User: The target is a BrnT family toxin from Actinomycetes.

Target sequence: MGSPADAEFLEIDERNELHITKHGITAAELEQVFENYPVWAPNRRGRTATYLMVGRTFGGRPVIAAVFYDEMRRVVRPISVRECTQAEINKWL

Starting nanobody, numbered sequentially along the chain: QVQLVESGGGLVQPGRSLRLSCAASGYSIRLKVMAWYRQAPGKQRELVASISLTGRAKYADSVKGRFTISRDNGKNTVYLQMNSLKPEDTAVYYCNVYWDDYWGQGTQVTVSS

Backbone model:
């Protein structure tokens, strides 16, 4: 099973855009996190092929996202996105 | 109705340029990774170039430095600028959402003396 660190792109399911961006993190900022060498971890609460993506926008904004990794397409698709808590910053960043 | 329409192909001599366009209607490309593919007779369809939702591009090795993918979300259109064309670039060119199942008719590019 491939790793999301091998992903080529991030895509956003149009049906989930409002849910994903409801905490003020834009689609463009989320792509920045993906491109800014994020930390990847298994999402132990999630389904198979679900991971955590933790990183910063180019402006430094700390973000944690649950993502689905489509190994065949090498694409990650965010499920939920928010800013990190301070504990998460300390743990991952 | 939802369509992706490729255009701009033709017959050109080696070393010349073509610009392909892919216009979407009934469908927004804004949040999509878009790509150009090509298929020569008897061969499998291959990825040529892809472009992220914010405009970051990637290219097949065989076209790097010669082809440029771009997007204009305001016009709902993706482009492929093809410079220094070679006979091996001869193919039907398709645009699509990255690895999606929907395919249009494509546009023929033929590079020949």
């Amino acid at each position: 099973m491939g790793s999301p660190a091998d992903a080529e792109f991030l895509e956003i399911d149009e049906r989930n855009e409002l849910h994903i961006t409801k905490h003020g993190i834009t689609a463009a900022e989320l792509e920045q996190v993906f491109e800014n060498y994020p930390v990847w971890a298994p999402n132990r609460r999630g389904r198979t092929a679900t991971y955590l993506m933790v990183g910063r926008t180019f402006g430094g904004r700390p973000v944690i996202a649950a993502v689905f990794y489509d190994e065949m397409r090498r694409v990650v698709r965010p499920i939920s996105v928010r800013e990190c808590t301070q504990a998460e910053i300390n743990k991952w960043l | 109705q939802v369509q992706l329409v490729e255009s701009g192909g033709g017959l050109v001599q080696p070393g010349r340029s073509l610009r392909l366009s892919c216009a979407a209607s009934g469908y927004s490309i804004r949040l999509k990774v878009m790509a150009w593919y090509r298929q020569a007779p008897g061969k499998q369809r291959e990825l040529v170039a892809s472009i992220s939702l914010t405009g970051r591009a990637k290219y097949a090795d065989s076209v790097k430095g010669r082809f440029t993918i771009s997007r204009d979300n305001g016009k709902n259109t993706v482009y492929l600028q093809m410079n220094s064309l070679k006979p091996e670039d001869t193919a039907v060119y398709y645009c699509n959402v990255y690895w999606d199942d929907y395919w249009g008719q494509g546009t023929q590019v033929t590079v020949s003396s």

Model: All structures and binding effects here come from computational prediction, not laboratory measurement.

User: I'm considering Ser50 to Ala, Ser52 to Arg and Arg56 to Val in the binder's CDR2. Worth it?

Model: Probably not; predicted binding falls sharply, and the candidate has no reliable pose. Both serines originally touch the target's Phe9, Ser52 hydrogen-bonds to its Glu31, and Arg56 forms a salt bridge with its Glu35. Crowding or lost polar contacts could be responsible, but the mutations can't be judged separately.

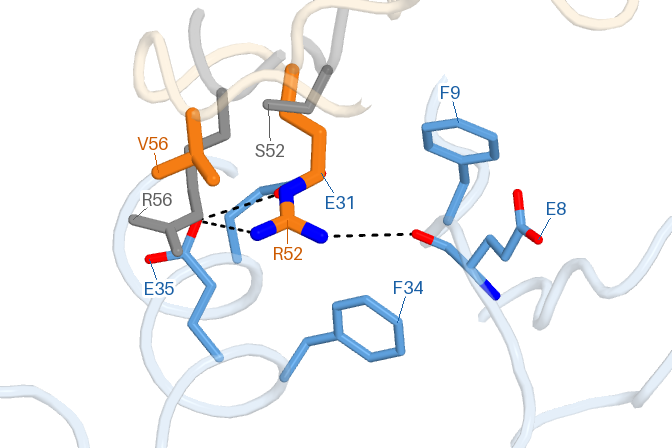
Ser52 to Arg and Arg56 to Val near the target's Phe9, Glu31 and Glu35, with old side chains gray, new ones orange and target residues blue. In every panel, a dashed line is a polar contact in that particular model; a bond that most other predictions lack is treated as absent in the text.

User: With Val33 to Ile, Thr54 to Gly and Asp100 to Gly, would the complex be more or less stable?

Model: More stable, as modelled, so this becomes the incumbent. In CDR1, the longer Ile33 keeps the target's Phe9 and also reaches Glu11 and Val75, plausibly covering that strand surface better. Gly54 gives up threonine's packing and hydrogen bond, only grazing the target's Glu31. Position 100 in CDR3 makes no lasting contact either way. The credit belongs to the set.

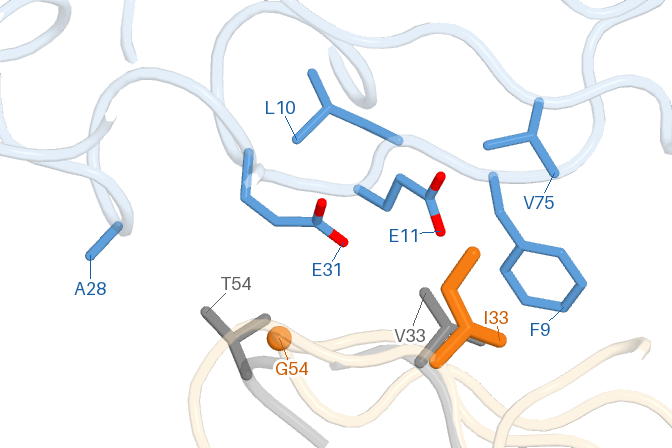
Val33 to Ile and Thr54 to Gly beside the target's Phe9, Glu11, Glu31 and Val75.

User: If the binder's Leu31 to Asp were made, would binding suffer?

Model: Yes, badly, according to the prediction, which finds no dependable pose. This CDR1 leucine rests against the target's Ile12, Glu14 and Glu17. Aspartate probably removes useful nonpolar surface while bringing negative charge to an acidic patch.

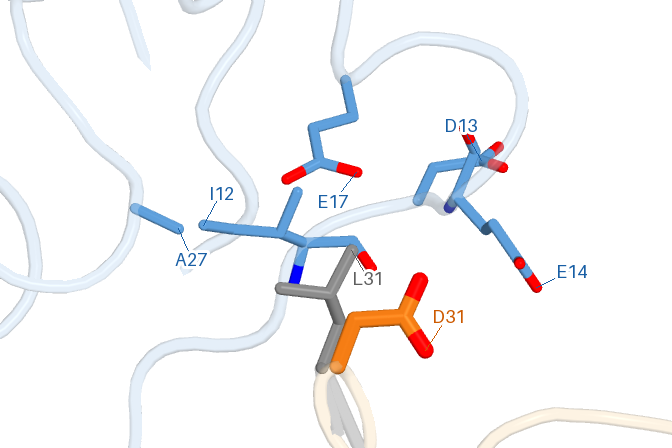
Leu31 to Asp, overlaid on the earlier pose, near the target's Ile12, Glu14 and Glu17.

User: Is Tyr98 to Met in CDR3 worth trying?

Model: Probably not; a large drop in binding is predicted, with the binder's placement uncertain. Tyr98 lies against the target's Phe9 and Val75, where a flexible methionine may be a poor substitute for a broad, flat ring.

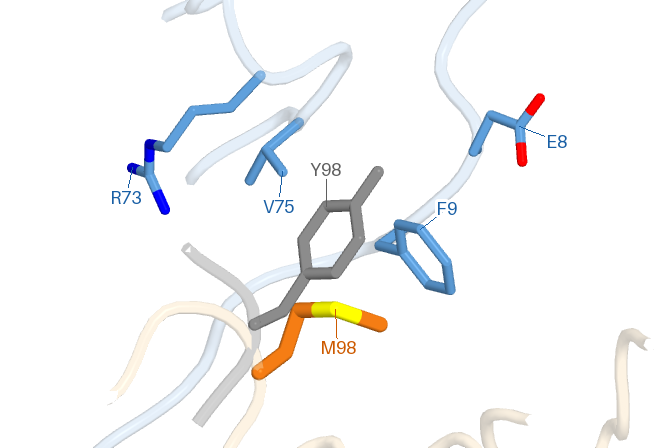
Tyr98 to Met beside the target's Phe9 and Val75.

User: What happens to the complex's stability with Leu31 to Phe, Gly54 to Asp and Arg56 to Met?

Model: It is predicted to be far lower, and no convincing pose emerges. The candidate enlarges the side chain facing the target's Ile12, puts an acid near its Glu31, and removes the salt bridge to its Glu35. Any of these could contribute.

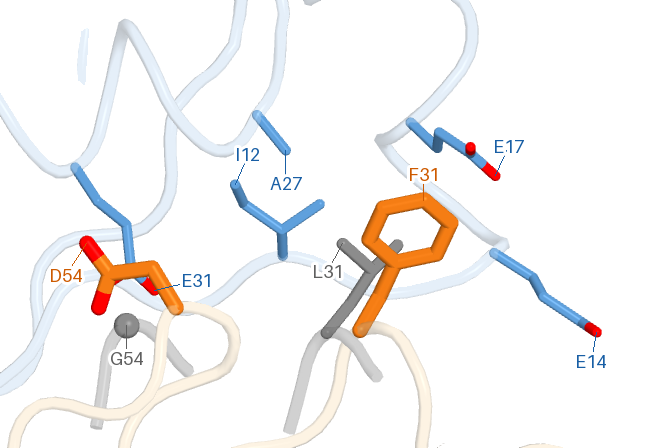
Leu31 to Phe and Gly54 to Asp near the target's Ile12, Glu17 and Glu31.

User: Would Leu53 to Trp in CDR2 hurt binding?

Model: Yes, predicted binding is much weaker. Leucine touches the target's Leu10 and Glu31, while tryptophan trades Leu10 for Ile12, Ala27 and Ala28. The wider contact doesn't explain the loss, though the rigid, bulky ring may fit awkwardly.

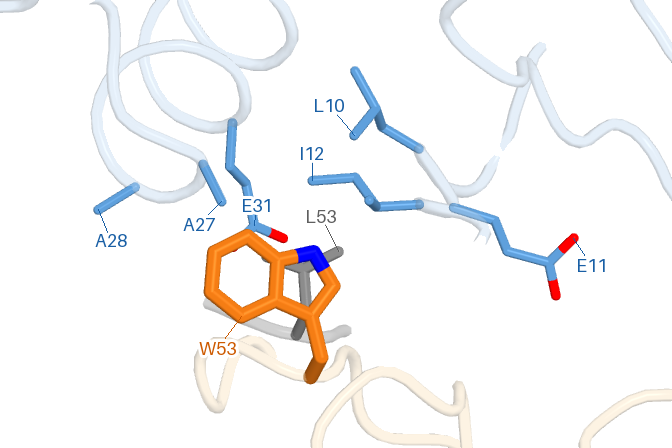
Leu53 to Trp among the target's Leu10, Ile12, Ala27, Ala28 and Glu31.

User: Are Ser28 to His, Gly54 to Asn and Trp99 to Ala worth making in the binder?

Model: Probably not; binding is expected to fall. His28 in CDR1 only brushes the target's Glu14, as serine does. Asn54 adds packing and hydrogen bonds at the target's Ala28 and Glu31, but Ala99 in CDR3 loses Met72 and keeps only Arg73. Losing the large ring may outweigh the additions, though it isn't tested alone.

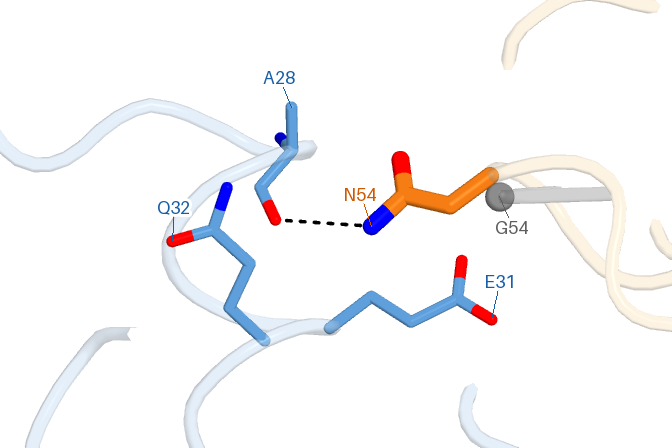
Gly54 to Asn beside the target's Ala28, Glu31 and Gln32.

User: Would Leu31 to Tyr, Arg56 to Pro and Tyr98 to His make the complex more or less stable?

Model: Much less stable in the prediction, with no trustworthy pose. The candidate alters the packing on the target's Ile12 and Phe9 and removes the bridge to its Glu35, while proline may also distort CDR2. No single cause can be picked out.

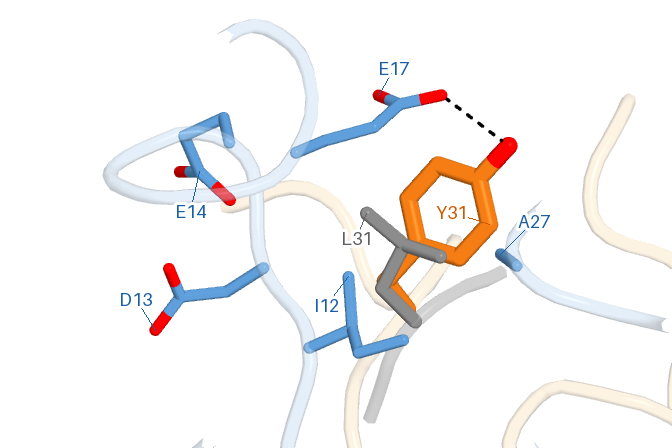
Leu31 to Tyr near the target's Ile12, Glu14 and Glu17.

User: Would binding suffer with Leu53 to Met?

Model: No, it is predicted to improve, and this becomes the incumbent. Methionine keeps the target's Glu31 and exchanges Leu10 for Ile12 and Ala27, while the backbone of the binder's Gly54 gains a hydrogen bond to Glu31. Tryptophan reaches those residues too, so the advantage probably lies in a slim, flexible chain.

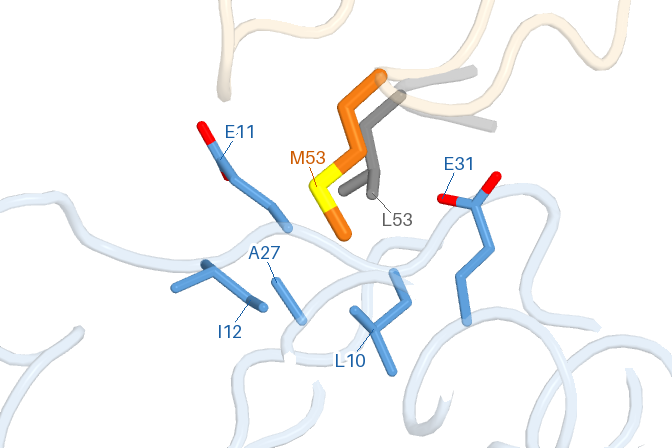
Leu53 to Met among the target's Leu10, Ile12, Ala27 and Glu31.

User: I'm thinking about Arg56 to Tyr. Worth it?

Model: Probably, yes. A gain in binding is predicted, making this the incumbent. The salt bridge to the target's Glu35 disappears, but the ring lies against both Glu31 and Glu35, and the binder's Leu31 picks up the target's Asp13. Covering this helix may be worth more than an exposed charge pair.

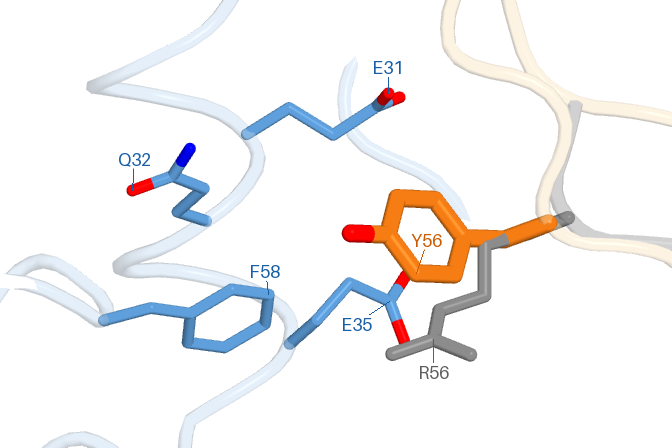
Arg56 to Tyr near the target's Glu31, Glu35 and Phe58.

User: With Ile33 to Val, is the complex more or less stable?

Model: Far less stable, as computed. Isoleucine touches the target's Phe9 and Glu11, whereas valine reaches only Phe9. The binder's Tyr98 also loses the hydrogen bond it now makes to the backbone of the target's Arg73. This isolated reversal suggests that isoleucine's extra carbon matters, at least in the current design.

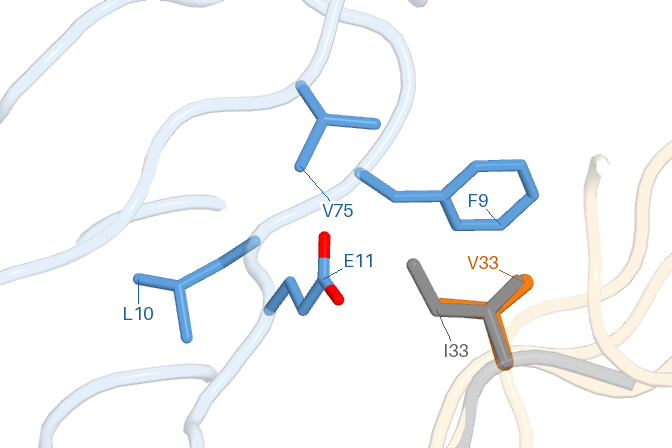
Ile33 to Val beside the target's Phe9, Glu11 and Val75.

User: Would Ile33 to Lys weaken binding?

Model: Yes, a steep decline is predicted. Lysine leaves the target's Phe9 and Glu11 for a salt bridge with Glu35, and the binder shifts. Its Ser50 and Ser52 lose Phe9, and Ser52 loses its hydrogen bond to Glu31. The charge pair apparently can't replace nonpolar packing here.

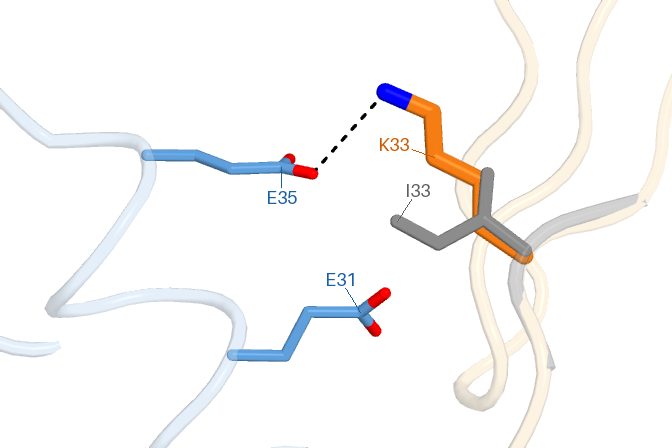
Ile33 to Lys near the target's Glu31 and Glu35, with the old binder overlaid on the new pose.

User: Would Arg30 to Lys, Leu31 to Tyr and Lys58 to Thr be worthwhile?

Model: Probably not; modelled binding drops heavily and the pose is unresolved. In the incumbent, Arg30 in CDR1 pairs with the target's Glu17, Leu31 covers the patch around its Ile12, and Lys58 in CDR2 lies along its Glu8 and Phe9. Lysine preserves the charge at 30, but the individual effects remain unknown.

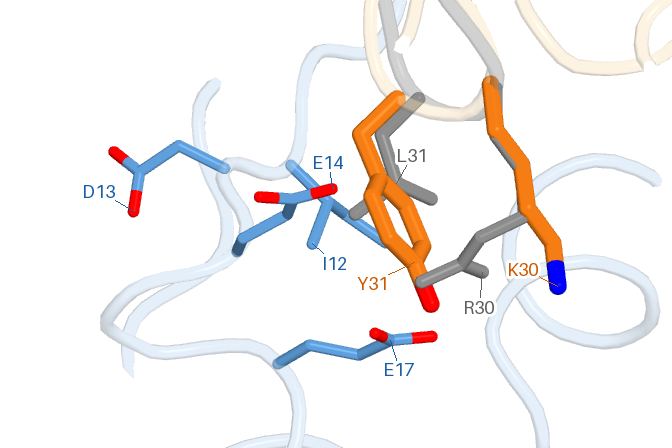
Leu31 to Tyr and Arg30 to Lys, overlaid on the earlier pose, near the target's Ile12, Glu14 and Glu17.

User: Does Tyr56 to Asn leave the complex more or less stable?

Model: Less stable, the prediction says. Asparagine hydrogen-bonds to the target's Glu31 but gives up the ring's packing on Glu31 and Glu35, and the binder's Leu31 loses Asp13. As with arginine, a polar link seems to be worth less than broad coverage.

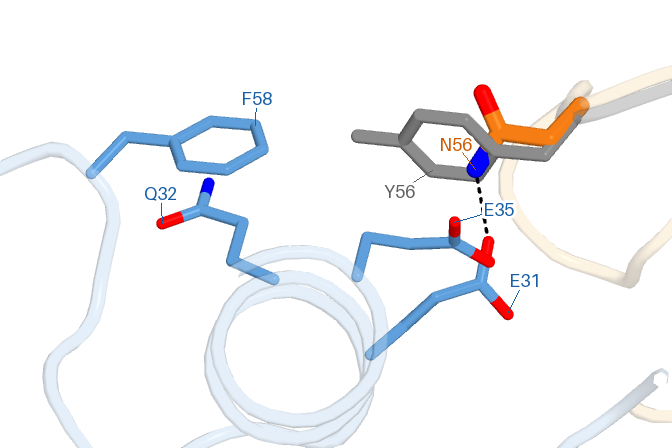
Tyr56 to Asn near the target's Glu31, Glu35 and Phe58.

User: If Tyr98 to Leu were made, would binding suffer?

Model: Yes, the expected loss is large. Leucine keeps the target's Phe9 but loses Val75 and the hydrogen bond to Arg73's backbone. The binder's Ser50 and Ser52 also come away from Phe9. Together with the methionine result, this suggests that being hydrophobic isn't enough at 98.

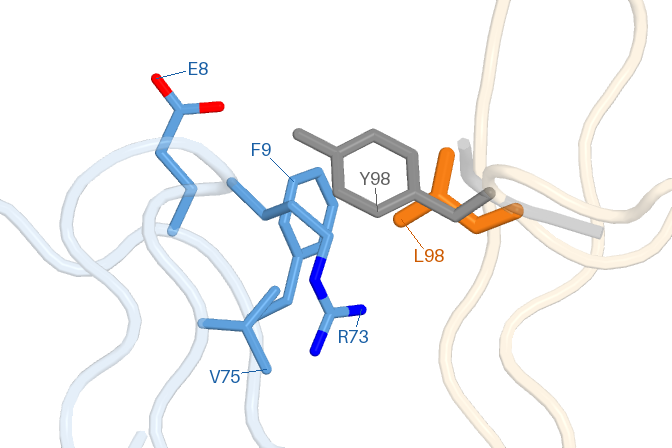
Tyr98 to Leu beside the target's Phe9, Arg73 and Val75.

User: Are Arg30 to Asn, Leu31 to Val and Tyr98 to Ala worth a try?

Model: Probably not; predicted binding is far weaker, without a credible pose. The candidate removes the charge facing the target's Glu17 and shrinks the side chains on its Ile12 and Phe9. These losses may add up, but their shares are unclear.

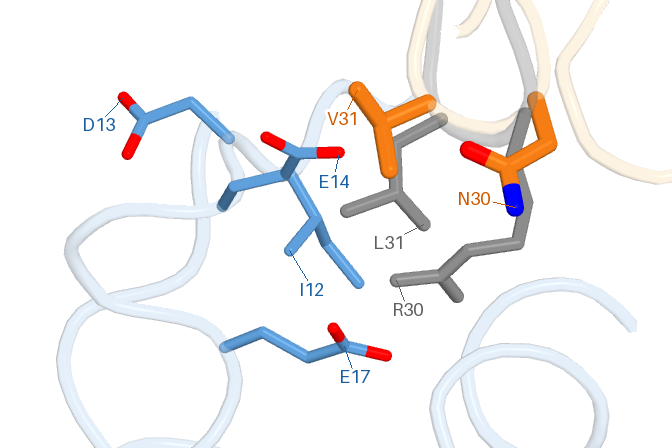
Leu31 to Val and Arg30 to Asn, overlaid on the earlier pose, near the target's Ile12, Glu14 and Glu17.

User: Would Lys58 to Ser make the complex more or less stable?

Model: Much less stable, as modelled, and the binder has no settled placement. Lysine lays its long chain against the target's Glu8 and Phe9, bringing positive charge near an acid. Serine probably lacks both the reach and the attraction.

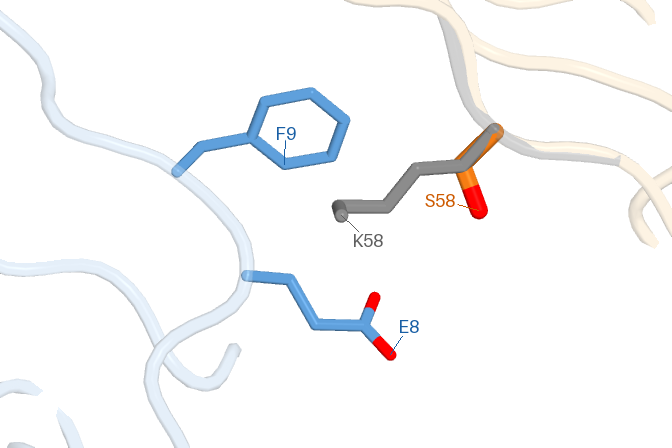
Lys58 to Ser, overlaid on the earlier pose, beside the target's Glu8 and Phe9.

User: Which design comes out best, and what does this target want?

Model: The best carries Val33 to Ile, Leu53 to Met, Thr54 to Gly, Arg56 to Tyr and Asp100 to Gly. It is predicted to bind far better than the start, with a confidently modelled interface.

Its sequence: QVQLVESGGGLVQPGRSLRLSCAASGYSIRLKIMAWYRQAPGKQRELVASISMGGYAKYADSVKGRFTISRDNGKNTVYLQMNSLKPEDTAVYYCNVYWGDYWGQGTQVTVSS

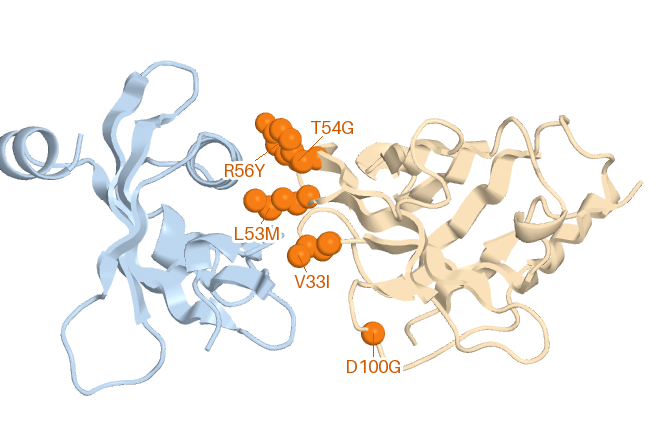
The final complex, with the target pale blue, the binder pale orange and side chains that differ from the start as orange spheres.

The predictions favor close packing around the target's Phe9, with isoleucine at binder position 33, tyrosine at 98 and a long lysine at 58. Against the target's Ile12, they favor leucine at 31 and flexible methionine at 53, and over its Glu31 and Glu35, a tyrosine ring at 56. The binder's Arg30, Ser50, Ser52, Gly54 and Trp99 complete the interface, though none is tested alone.

They disfavor charge at 31 or 33, shorter side chains at 33 or 58, tryptophan at 53, and replacing either tyrosine with something smaller. Although the site is rich in glutamates, well-fitted packing tends to fare better in these predictions than an added salt bridge or hydrogen bond.